# A nanobody against peptidyl-tRNA hydrolase

This site on *Thermoplasma acidophilum* peptidyl-tRNA hydrolase mixes exposed hydrophobic side chains with acidic and basic ones. A binder must cover the greasy surface without stranding the neighboring charges away from water or a partner. All structures and binding outcomes here are computed predictions from a modeled interface, not measurements.

Target sequence: MVKKMVIAVRKDLDMGKGKIAAQVAHAAVTCAIRSMKINRDVFNEWYDEGQRKIVVKVNDLDEIMEIKRMADSMGIVNEIVQDRGYTQVEPGTITCIGLGPDEEEKLDKITGKYKLL

Starting nanobody: QVQLVESGGGMVQPGGSLRLSCAASGFFFKYYAMSWVRRAPGKGPEWVSVIYGLDGETSYADSVEGRFTISRDNAKNTLYLQMNSLKPEDTALYYCARSQGKKKEGSYDYWGQGTQVTVSS

Numbering is sequential along each chain, not by an antibody scheme. Each variant mutates the working design, the best binder so far, and is compared with it.

## The CDR loops and their polar partners

Problem: Is G53->L/R98->N a good or bad idea for binding?

Solution: Neither; predicted binding holds steady. Binder G53 makes a backbone hydrogen bond to target Q82, and binder R98 forms a salt bridge with target D62. The variant's pose is uncertain, so contacts cannot explain this tolerance. Neither mutation is kept.

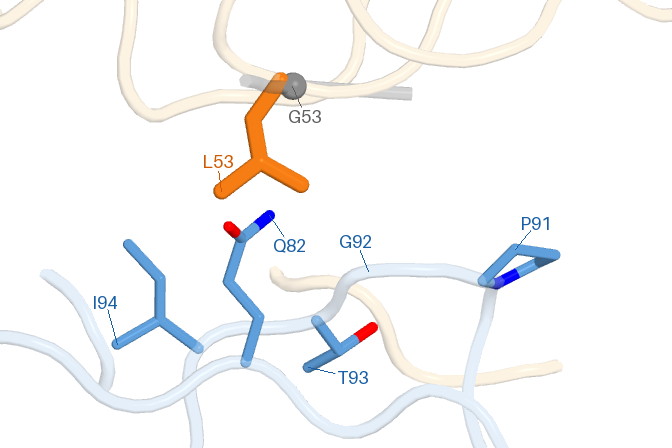
G53->L near target Q82, G92 and I94, with the old residue gray, the new orange and the target's residues blue. Each close-up shows one of several predicted models, with close polar atoms joined by dashes; the description keeps to bonds found in a majority of the models.

Problem: Should Y31->M/D55->Y/G101->L bind worse than the working design?

Solution: Yes, it is predicted to, and is dropped. Originally, binder Y31 lies against target M65, K68, I80 and I94, binder D55 pairs with target R84, and binder G101 bonds backbone to backbone with target E90. No reliable pose emerges, and any of the mutations could be responsible.

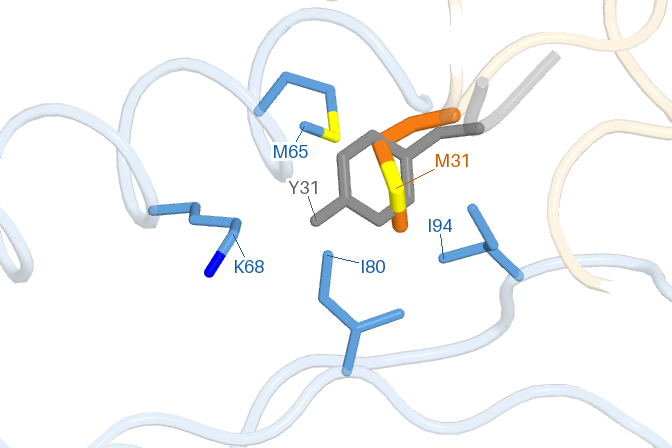
Y31->M beside target M65, K68, I80 and I94.

Problem: Is L54->T/Q100->Y/K102->Y expected to increase affinity?

Solution: No; a decrease is expected, so the working design stands. Binder L54 covers target Q82 and I94, binder Q100 hydrogen-bonds with target R10, L61 and D62, and binder K102 touches target D12. The replacements cannot be placed confidently, though reduced hydrophobic cover or disrupted hydrogen bonds are plausible costs.

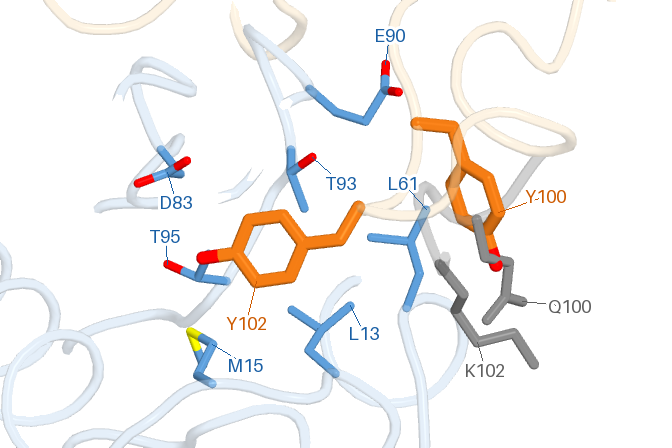
Q100->Y/K102->Y among target L13, L61, E90 and T93.

Problem: What about K103->R: good idea or bad?

Solution: Neither, really; modeled binding is about the same, and lysine stays. Arginine retains lysine's contacts with target Q88 and V89, adding T87 and a hydrogen bond to the Y86 backbone. Elsewhere, binder L54 reaches target I80 and binder E57 pairs with target R84, but binder Y52 loses its hydrogen bond to target E90. Extra contacts need not bring a net gain.

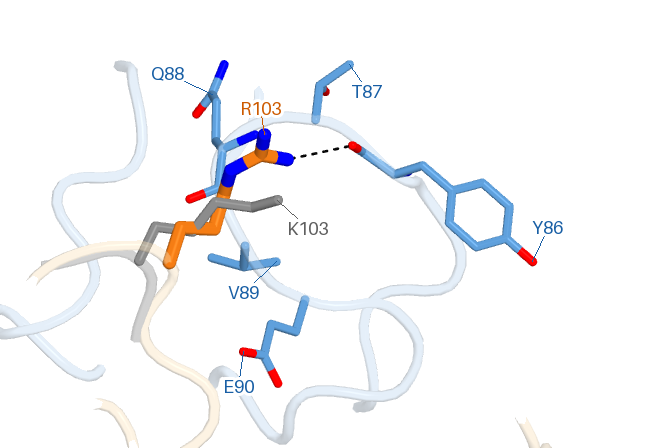
K103->R along target Y86 through E90.

Problem: Should we expect weaker binding from D55->L/Q100->S/K104->N?

Solution: Yes, weaker binding is predicted, and the variant is discarded. Leucine cannot form binder D55's salt bridge, and serine may be too short for binder Q100's side-chain hydrogen bonds. Binder K104 only grazes target D14 beforehand. Without a dependable pose, the cause remains open.

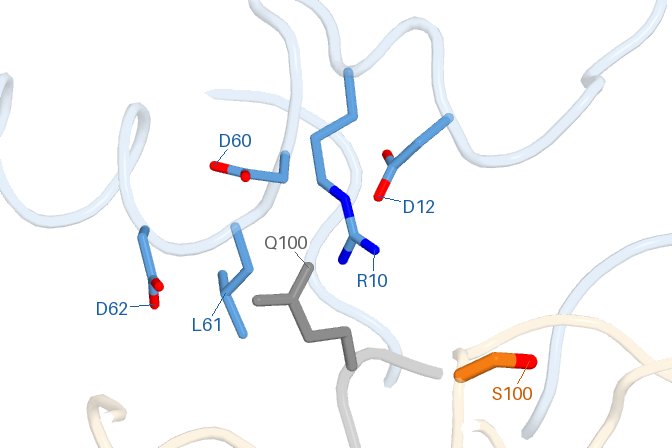
Q100->S near target R10, L61 and D62.

## The target's helical face

Problem: Is F28->Y expected to raise affinity?

Solution: No; essentially no change is expected, and it is not kept. Both rings rest on target M65 and R69, and tyrosine also reaches K68. Binder E57 gains contact with target P91 while binder K103 leaves target Q88 and V89. The hydroxyl seems tolerated without adding much.

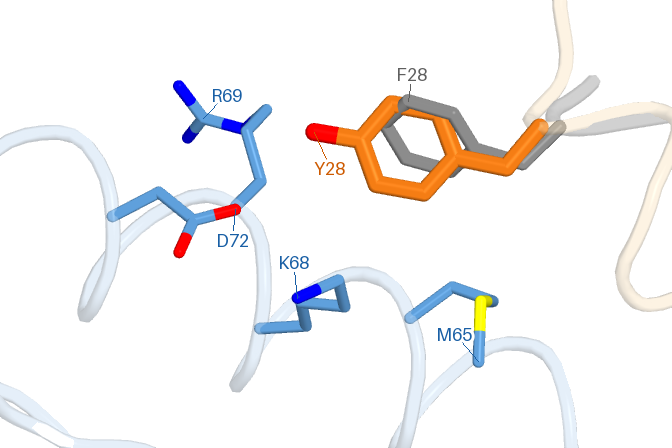
F28->Y beside target M65, K68 and R69.

Problem: Is Y32->M a good or bad move?

Solution: Bad; predicted binding drops, so tyrosine stays. Binder Y32 packs against target L61 and M65 while hydrogen-bonding to D62. Methionine's placement is unresolved, but it lacks both ring and hydroxyl, suggesting that this spot rewards a side chain serving greasy and polar neighbors together.

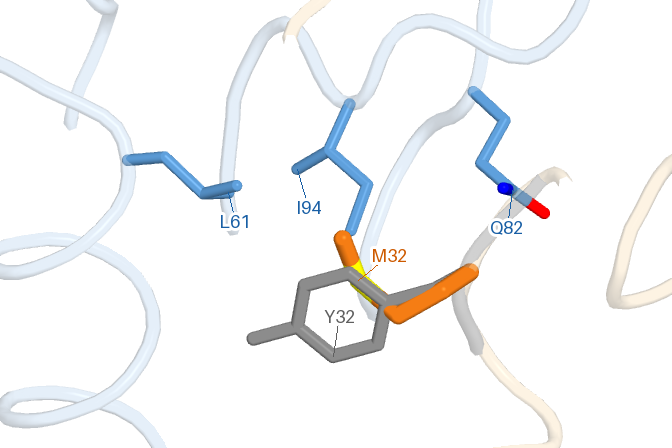
Y32->M near target L61, Q82 and I94, with the old binder overlaid on the new pose.

Problem: Should Q100->I bind less well than the working design?

Solution: Yes, computed binding is worse, and glutamine stays. Binder Q100 bonds through its backbone to target R10, and through its side chain to target D62 and the L61 backbone. No trustworthy pose is available, but isoleucine's side chain cannot hydrogen-bond. A need for glutamine's reach and amide would also fit the earlier tyrosine and serine variants.

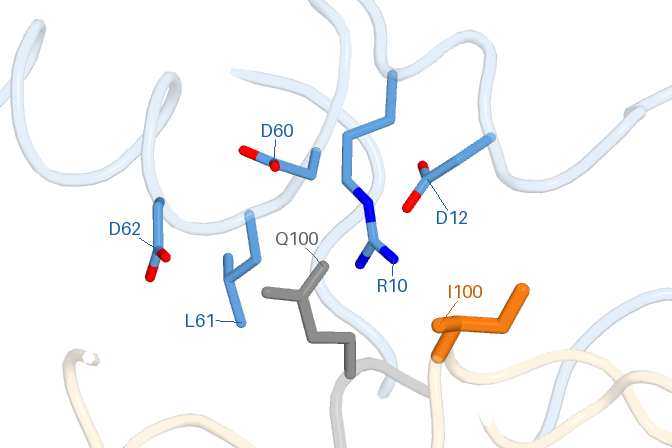
Q100->I near target R10, L61 and D62.

## The target's strands and adjoining loop

Problem: Is G53->S/D55->H/E57->F expected to strengthen binding?

Solution: No; about the same affinity is expected, and nothing carries forward. Beforehand, binder G53 bonds to target Q82, binder D55 pairs with target R84, and binder E57 brushes target P91. The new geometry is uncertain, but the result suggests that aspartate's salt bridge is replaceable.

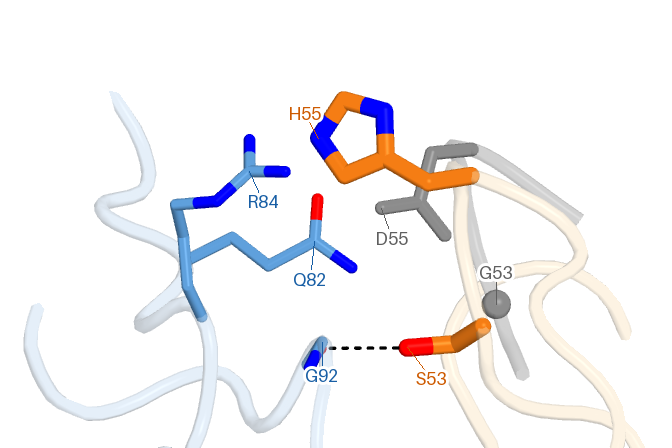
G53->S/D55->H beside target Q82, R84 and G92.

Problem: Does Y31->T/G53->R help or hurt?

Solution: It hurts predicted binding and is set aside. Threonine probably cannot span the surface binder Y31 covers, from target M65 to I94, and arginine may crowd the space near target Q82. The pose is unreliable, and neither mutation is tested alone.

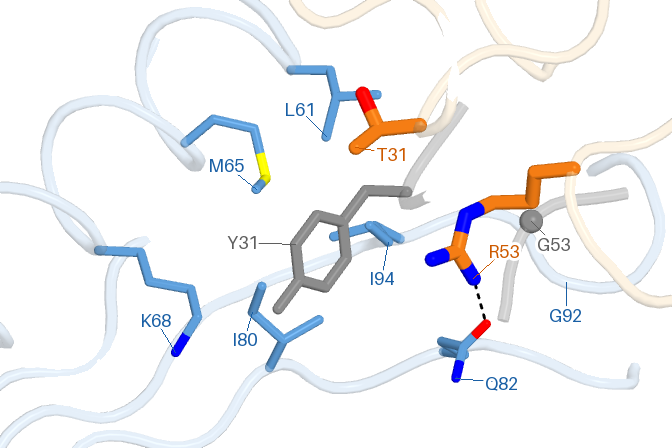
Y31->T/G53->R among target M65, K68, Q82 and I94.

Problem: Should K104->P/S107->D bind worse than the working design?

Solution: No, it is predicted to bind better and becomes the working design. Where lysine skims target D14, proline rests on target E90 and may stiffen CDR3. Binder position 107 makes no lasting contact before or after. Binder K102 gains target L13, while binder K103 releases target Q88 and V89. The loop appears to resettle, and the credit belongs to the pair.

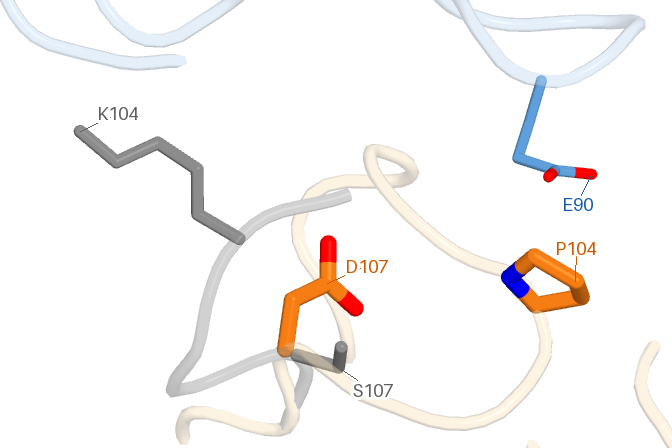
K104->P/S107->D with target E90, the old binder overlaid on the new pose.

Problem: Is D55->G/P104->K expected to increase affinity?

Solution: No; a large decrease is expected, and both mutations are rejected. They remove the aspartate paired with target R84 and the proline against target E90, leaving no convincing pose. Added flexibility in both loops may contribute, since the salt bridge seemed replaceable earlier.

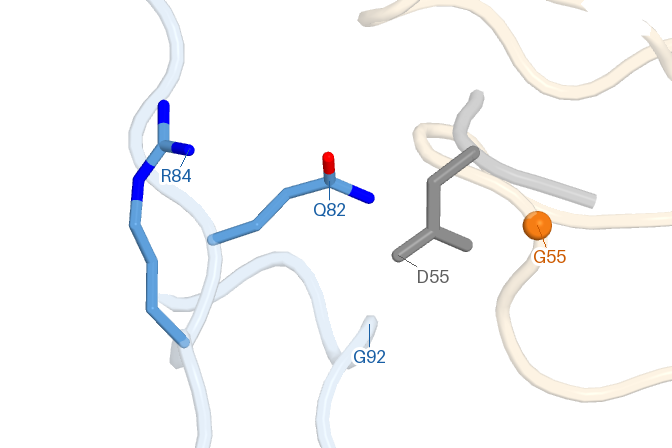
D55->G near target Q82, R84 and G92.

Problem: Is A33->F/E57->G/E105->R a good or bad idea?

Solution: Good; predicted affinity rises greatly, and this becomes the working design. Binder A33 has no stable contact, whereas phenylalanine reaches target E90, G92 and T93, plausibly filling unused space. Glycine gives up the salt bridge that binder E57 by now makes with target R84, and binder G53 loses its bond to target Q82. Binder position 105 has no persistent contact either way. Removing acids might also suit this partly acidic site, so the ring cannot take sole credit.

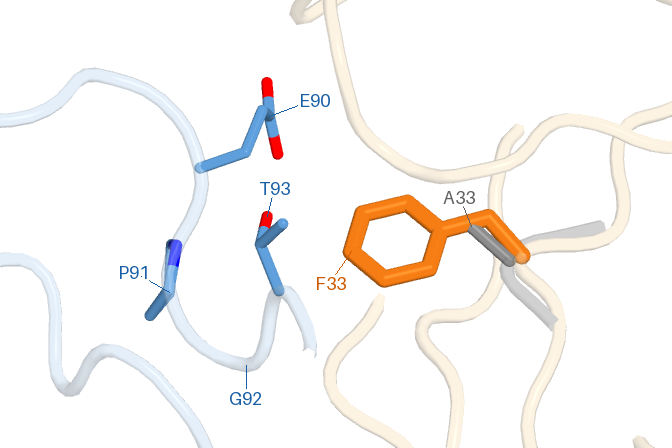
A33->F beside target E90, P91, G92 and T93.

## CDR1 against the helix

Problem: Should F28->M weaken binding?

Solution: No, slightly better binding is predicted, and the mutation is kept. Like phenylalanine, methionine lies on target M65 and R69; elsewhere, binder D55 loses its salt bridge to target R84. A flexible chain may fit more comfortably, but the contacts do not explain the gain.

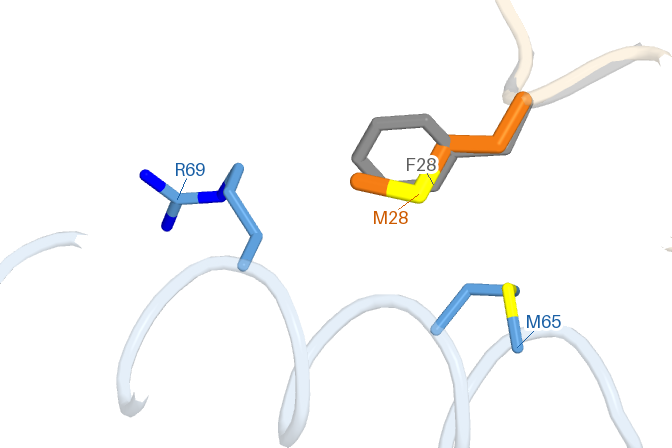
F28->M beside target M65 and R69.

## The whole interface

The best design carries F28->M/A33->F/E57->G/K104->P/E105->R/S107->D. Its interface is modeled confidently, and it is predicted to bind far better than the starting nanobody.

Final sequence: QVQLVESGGGMVQPGGSLRLSCAASGFMFKYYFMSWVRRAPGKGPEWVSVIYGLDGGTSYADSVEGRFTISRDNAKNTLYLQMNSLKPEDTALYYCARSQGKKPRGDYDYWGQGTQVTVSS

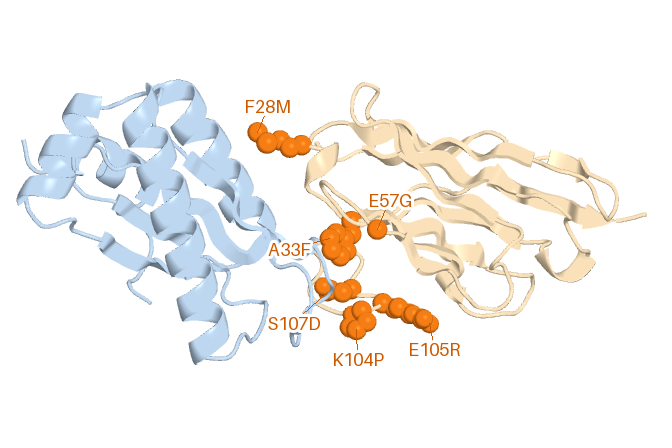
The final complex, with the target pale blue, the binder pale orange and side chains differing from the start as orange spheres.

The predictions favor broad hydrophobic cover from the binder: methionine or an aromatic ring at 28, and tyrosines at 31 and 32, all around target M65. Binder L54 extends that cover over target I94. Beside target E90, they favor binder F33 and P104, although each arrives with other mutations.

Among polar contacts, the best supported are those of binder Y32 and Q100. The glutamine still bonds to target R10 and L61 in the final model. Salt bridges appear more negotiable, including binder R98's with target D62. The predictions argue against losing the tyrosine at binder position 32 or the glutamine at 100 and, less directly, against shrinking binder Y31 or loosening CDR2 and CDR3 together.